Antibody replacements against a peptidase inhibitor family I36 protein

The target is a peptidase inhibitor family I36 protein from Actinomycetes: MASLAIPACASGWLCLWEDANGGGRRLIFQSEGWQSLVPYGFERKTSSWRNNQPCSDAAILGDGAGGVLNLGDCAYGASMGSWDNRAVDVGA

The starting antibody Fv has a heavy chain (HC) and a light chain (LC), each numbered sequentially: VH: EVQLVESGGGLVQPGGSLRLSCAASGFTIKGQNMNWVRQAPGKGLEWVANIKFFGDRTYYVDSVRGRFTISRDNAKNSLYLQMNSLRAEDTAVYYCARDERRKKKLYLLYIDYWGQGTLVTVSS VL: DIQMTQSPSTLSASVGDRVTITCRASQSIYSVLAWYQQKPRKAPKLLIYKASTLQSGVPSRFSGSGSGTEFTLTISSLQPDDFATYYCQQDYETPQTFGGGTKVEIK

All structures and binding effects described here are computed predictions, not measurements.

Can I order HC Tyr59→Met without worrying about losing binding? No, binding is predicted to drop. In the starting design, this CDR-H2 tyrosine lies against target Gly66 and Gly67, and with methionine the antibody has no reliable modelled position on the target. Glycines leave their backbone exposed, so a flat ring may cover them better than a flexible chain. The starting sequence remains the working design.

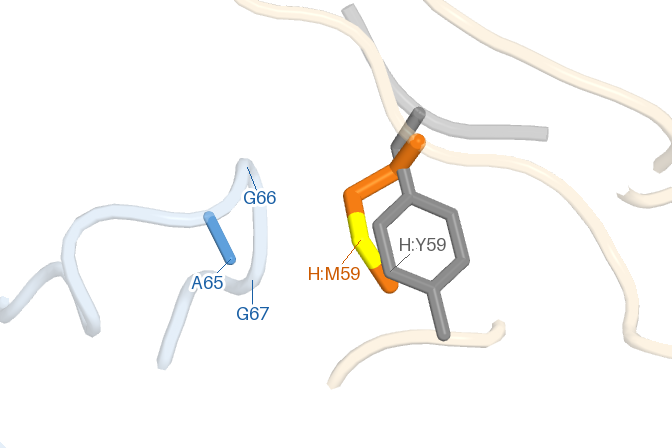
HC Tyr59→Met is shown with the old side chain in gray, the new one in orange, and target Ala65, Gly66 and Gly67 in blue. Only one of the repeated predictions is pictured each time, with dashes for its possible hydrogen bonds; the discussion ignores those that don't recur across predictions.

Is the HC Tyr59→Arg mutant predicted to bind the target more strongly? No, it appears to bind more weakly, and it is set aside. Again the ring over target Gly66 and Gly67 is gone and the complex cannot be modelled with confidence. Arginine offers length and a positive charge, but neither seems to substitute for the aromatic surface.

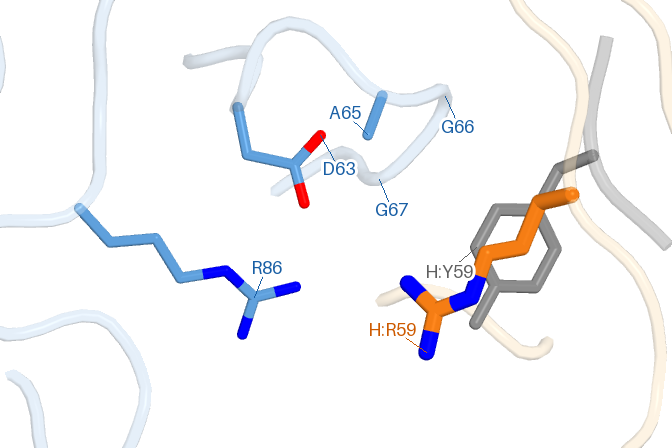
HC Tyr59→Arg is shown with target Asp63, Ala65, Gly66, Gly67 and Arg86.

Would you keep the LC Tyr92→Arg mutant or drop it? Drop it; predicted binding suffers. This CDR-L3 tyrosine rests against target Leu69 and Asn70, and its backbone forms a hydrogen bond with the backbone of Asn70. The mutant's placement is too uncertain to assign contacts. Arginine could in principle make the same backbone bond, so the loss suggests that the tyrosine side chain itself matters.

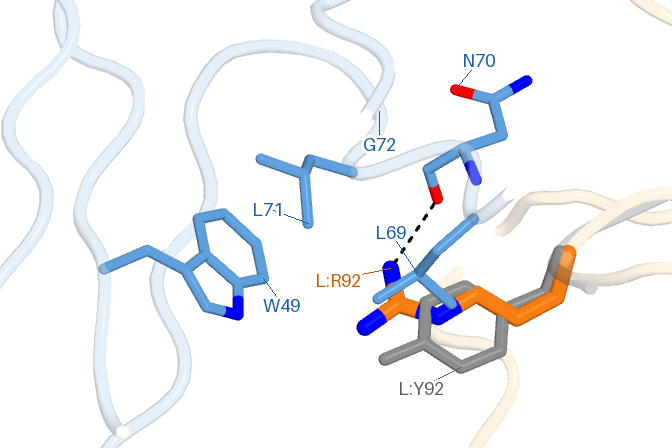
LC Tyr92→Arg appears beside target Trp49, Leu69, Asn70, Leu71 and Gly72.

How would HC Arg57→Tyr together with LC Thr94→Lys change the interaction with the target? The pair is predicted to weaken it, so neither is kept. HC Arg57, in CDR-H2, forms a salt bridge with target Asp89. LC Thr94, in CDR-L3, sits against target Gly67 and hydrogen bonds to the backbone of target Val68 through both its backbone and its side chain.

No dependable arrangement emerges for the mutant. Tyrosine lacks the charge for the salt bridge, and lysine lacks threonine's short reach and hydroxyl, so either replacement or both could be responsible.

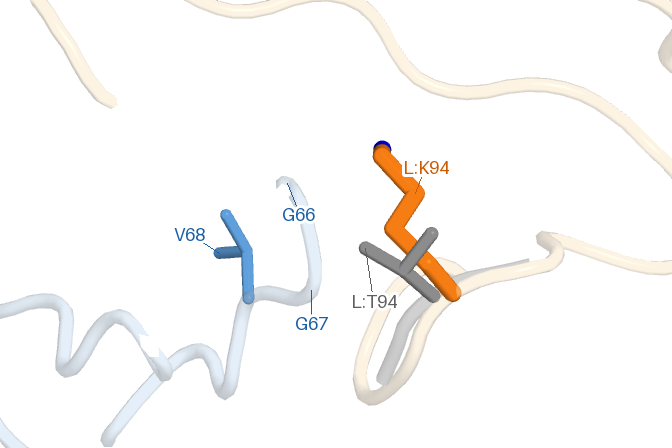
LC Thr94→Lys is laid onto the earlier design's pose, with target Gly66, Gly67 and Val68.

Compared with the working design, does the mutant with HC Leu106→Ile and LC Glu93→Met have improved binding? Yes, predicted binding improves. LC Glu93, in CDR-L3, only grazes target Val68, Leu69, Ser82 and Trp83, whereas methionine settles against Leu69 and Trp83. In CDR-H3, HC Leu106 brushes target Gly33, and isoleucine makes no lasting contact. Nearby, HC Lys105 gains contact with target Glu32 but loses its salt bridge to target Asp57, and HC Leu109 loosens from target Asn70.

Trading a charge for a nonpolar side chain beside leucine and tryptophan is a plausible source of the gain, although neither replacement is tested alone. Both enter the working design.

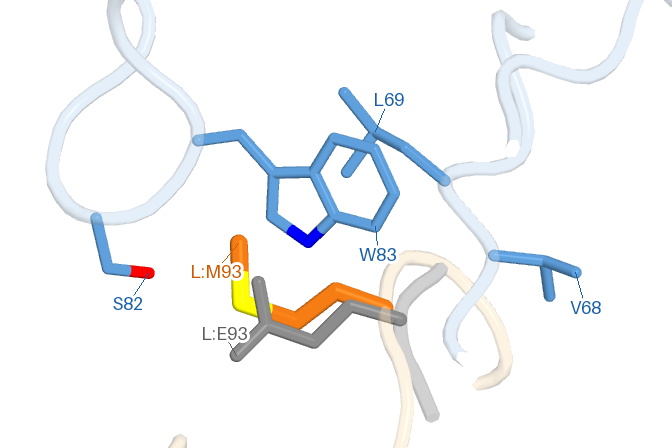
LC Glu93→Met is shown with target Val68, Leu69, Ser82 and Trp83.

Can I order HC Tyr59→Leu without putting binding at risk? No, binding is expected to drop sharply. The tyrosine covers target Gly66 and Gly67, while the leucine mutant cannot be placed convincingly. Methionine, arginine and leucine all fall short here, which suggests that this spot needs tyrosine's flat ring, or perhaps its hydroxyl, more than general bulk or hydrophobicity. Tyrosine stays.

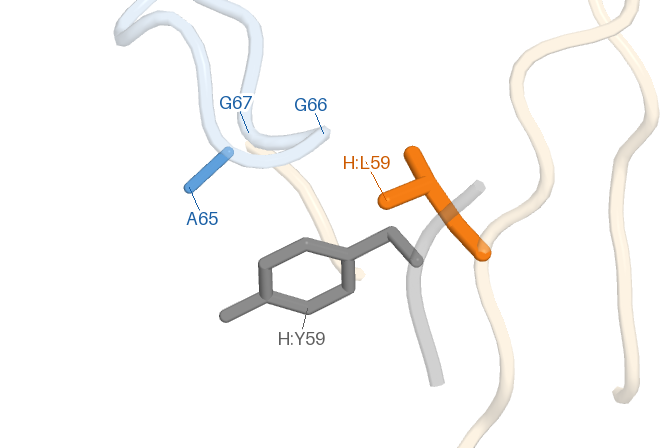
HC Tyr59→Leu appears beside target Ala65, Gly66 and Gly67.

Is the LC Tyr30→Met mutant predicted to bind more strongly? No, it appears to bind much more weakly. This CDR-L1 tyrosine lies against target Trp49 and Gly77, and with methionine the binding geometry becomes uncertain. A rigid ring probably suits the flat surfaces of tryptophan and glycine better than a slender chain does. The working design is unchanged.

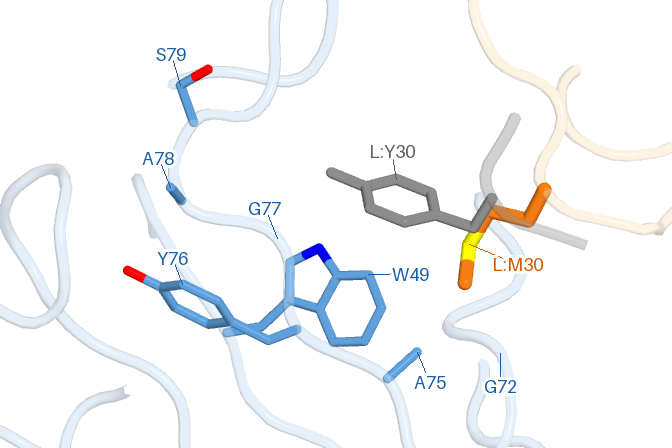
LC Tyr30→Met is shown with target residues including Trp49, Tyr76 and Gly77.

Would you keep or drop the LC Tyr92→Trp mutant? Drop it; predicted binding suffers badly. Tyrosine fits against target Leu69 and Asn70 and pairs with the Asn70 backbone, but tryptophan yields no trustworthy model of the complex. Being aromatic is apparently not enough. Since arginine also loses here, the site may depend on tyrosine's particular size and shape.

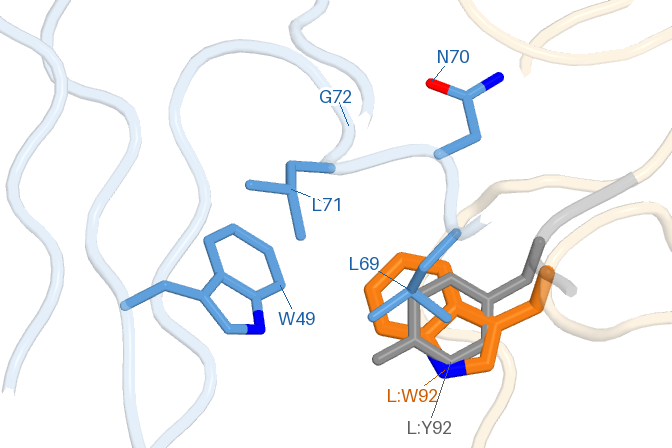
LC Tyr92→Trp is laid onto the earlier design's pose, with target residues including Trp49, Leu69 and Asn70.

How would HC Lys52→Arg change the interaction with the target? It would strengthen it, according to the prediction. In the working design, this CDR-H2 lysine leans on target Val68 and donates a hydrogen bond to the backbone of target Gly66. Arginine keeps the positive charge and the Val68 contact but loses that bond, so the contacts do not explain the gain. HC Arg52 joins the working design.

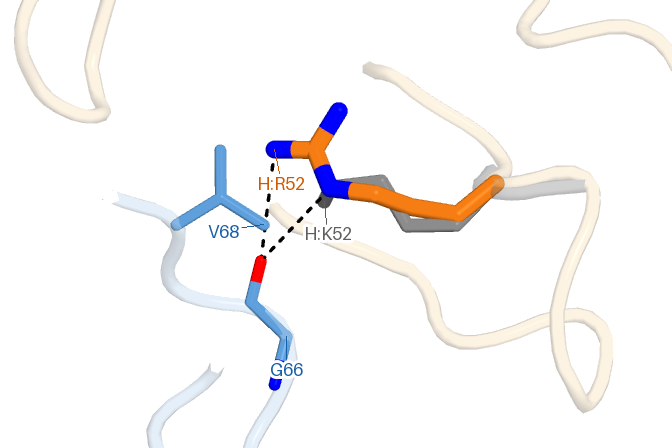
HC Lys52→Arg appears beside target Gly66 and Val68.

Compared with the working design, does the LC Val32→Ser mutant bind better? No, predicted binding declines steeply. This CDR-L1 valine presses against target Asn70, which the smaller, polar serine hardly reaches. Contacts also disappear between HC Arg57 and target Gly66, and between LC Thr94 and target Gly67. Valine's branched bulk may help seat this whole stretch of the target, and it is retained.

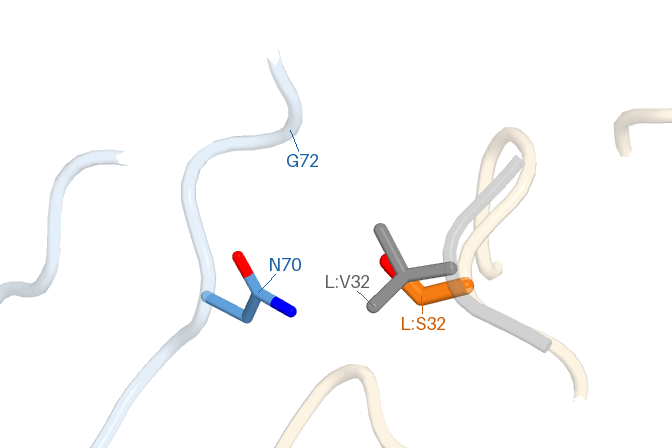
LC Val32→Ser is shown with target Asn70 and Gly72.

Can I order HC Leu108→His without worrying about losing binding? Yes, binding is predicted to improve. This CDR-H3 leucine only skims target Ala58 and Asn70, and histidine has no consistent contact with the target. A more polar residue might suit the loop's shape or its exposure to water, but the contacts give no explanation. HC His108 is carried into the working design.

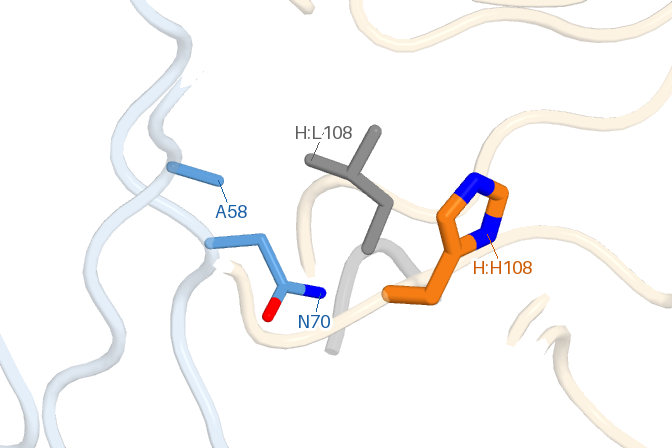
HC Leu108→His appears beside target Ala58 and Asn70.

Is the HC Leu109→Ile mutant predicted to bind the target more strongly? No, it appears comparable. This CDR-H3 leucine makes only a glancing contact with target Asn70, and isoleucine fits more closely against it. The two side chains have the same size and similar hydrophobicity, which may be why the closer fit brings no clear benefit. The working design keeps leucine.

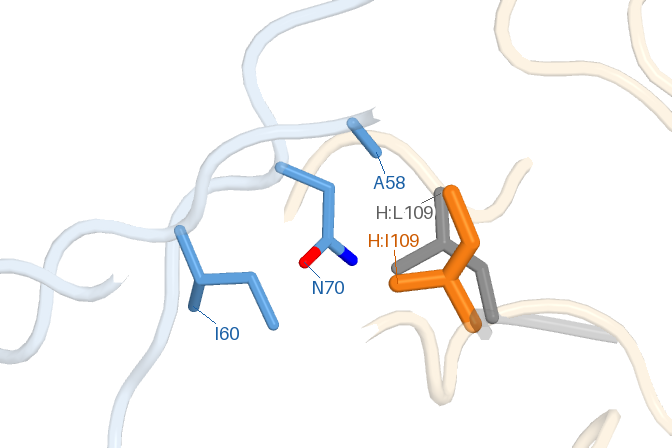
HC Leu109→Ile is shown with target Ala58, Ile60 and Asn70.

Would you keep the mutant with HC Phe54→Tyr and HC Leu109→Phe, or drop it? Drop it; computed binding suffers. At HC position 54, in CDR-H2, either ring rests against target Trp34. At HC position 109, phenylalanine turns a faint touch on target Asn70 into firm contact with target Ile60, Val68 and Asn70. Meanwhile, HC Arg57 loses its contact with target Gly66.

The added hydroxyl may be poorly accommodated, or the bulkier CDR-H3 residue may shift the interface, and this mutant cannot separate the two. Broader contact at one position does not guarantee a better design.

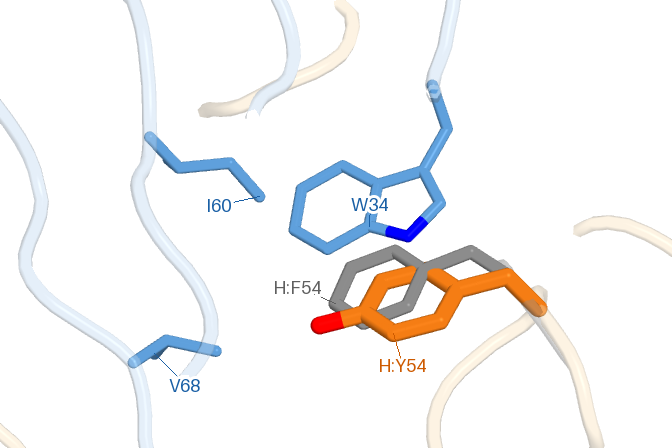
HC Phe54→Tyr appears beside target Trp34, Ile60 and Val68.

How would HC Thr58→His change the interaction? It is expected to weaken it, so threonine stays. Both residues lie at the fringe of target Ala65 and Gly66, leaving the loss unexplained by contacts. One possibility is that threonine, which favors an extended backbone, helps position its CDR-H2 neighbors HC Arg57 and Tyr59.

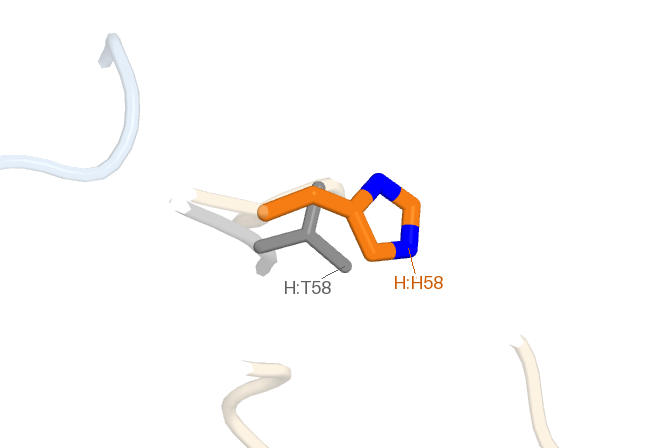
HC Thr58→His is shown with no target residue close enough to be drawn.

Compared with the working design, does the HC Phe54→Asn mutant have improved binding? No, predicted binding declines. Phenylalanine lies against target Trp34, whereas the small, polar asparagine finds no stable partner. HC Arg52 now contacts Trp34 but gives up target Val68, an exchange that apparently does not make up for the missing ring. Phenylalanine is retained.

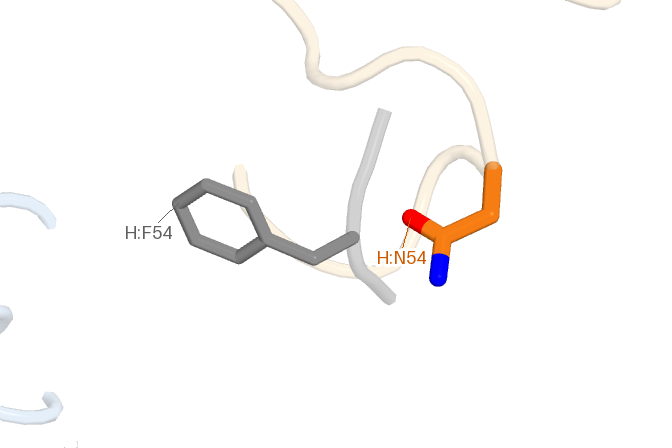
HC Phe54→Asn is shown with the old binder laid onto the new pose and no target residue near enough to be drawn.

The best design overall carries HC Lys52→Arg, HC Leu106→Ile, HC Leu108→His and LC Glu93→Met. It is predicted to bind far better than the starting design, with moderate confidence in the modelled interface.

Its sequence is: VH: EVQLVESGGGLVQPGGSLRLSCAASGFTIKGQNMNWVRQAPGKGLEWVANIRFFGDRTYYVDSVRGRFTISRDNAKNSLYLQMNSLRAEDTAVYYCARDERRKKKIYHLYIDYWGQGTLVTVSS VL: DIQMTQSPSTLSASVGDRVTITCRASQSIYSVLAWYQQKPRKAPKLLIYKASTLQSGVPSRFSGSGSGTEFTLTISSLQPDDFATYYCQQDYMTPQTFGGGTKVEIK

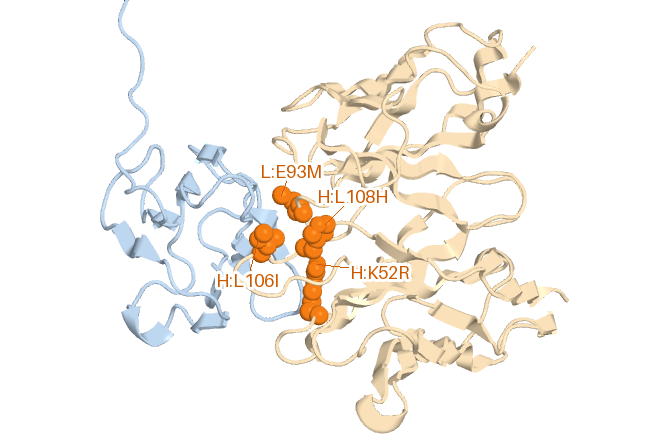
The whole final complex shows the target in pale blue, the binder in pale orange, and the side chains that differ from the start as orange spheres.

The predictions favor a binder that grips the target from Gly66 to Asn70. That means tyrosine at HC 59 over the glycines, arginine at HC 52 against Val68, valine at LC 32 against Asn70, and LC Tyr92 and Thr94 pairing with the target backbone. Around this core, they favor aromatic rings against the target's tryptophans, with HC Phe54 on Trp34 and LC Tyr30 on Trp49. Nonpolar LC Met93 beside target Leu69 and Trp83 is favored in combination with HC Ile106, and histidine is preferred to leucine at HC 108 for reasons that are unclear.

The modelled interface also keeps salt bridges from HC Arg57 to target Asp89 and from LC Lys50 to target Asp73, with HC Lys105 against target Asp57 and HC Tyr107 against target Ile60, though none of these is tested alone. The predictions argue against swapping the rings at HC 54, HC 59, LC 30 or LC 92 for nonaromatic side chains, enlarging LC Tyr92 to tryptophan, shrinking LC Val32 to serine, putting histidine at HC 58, or combining HC Tyr54 with HC Phe109.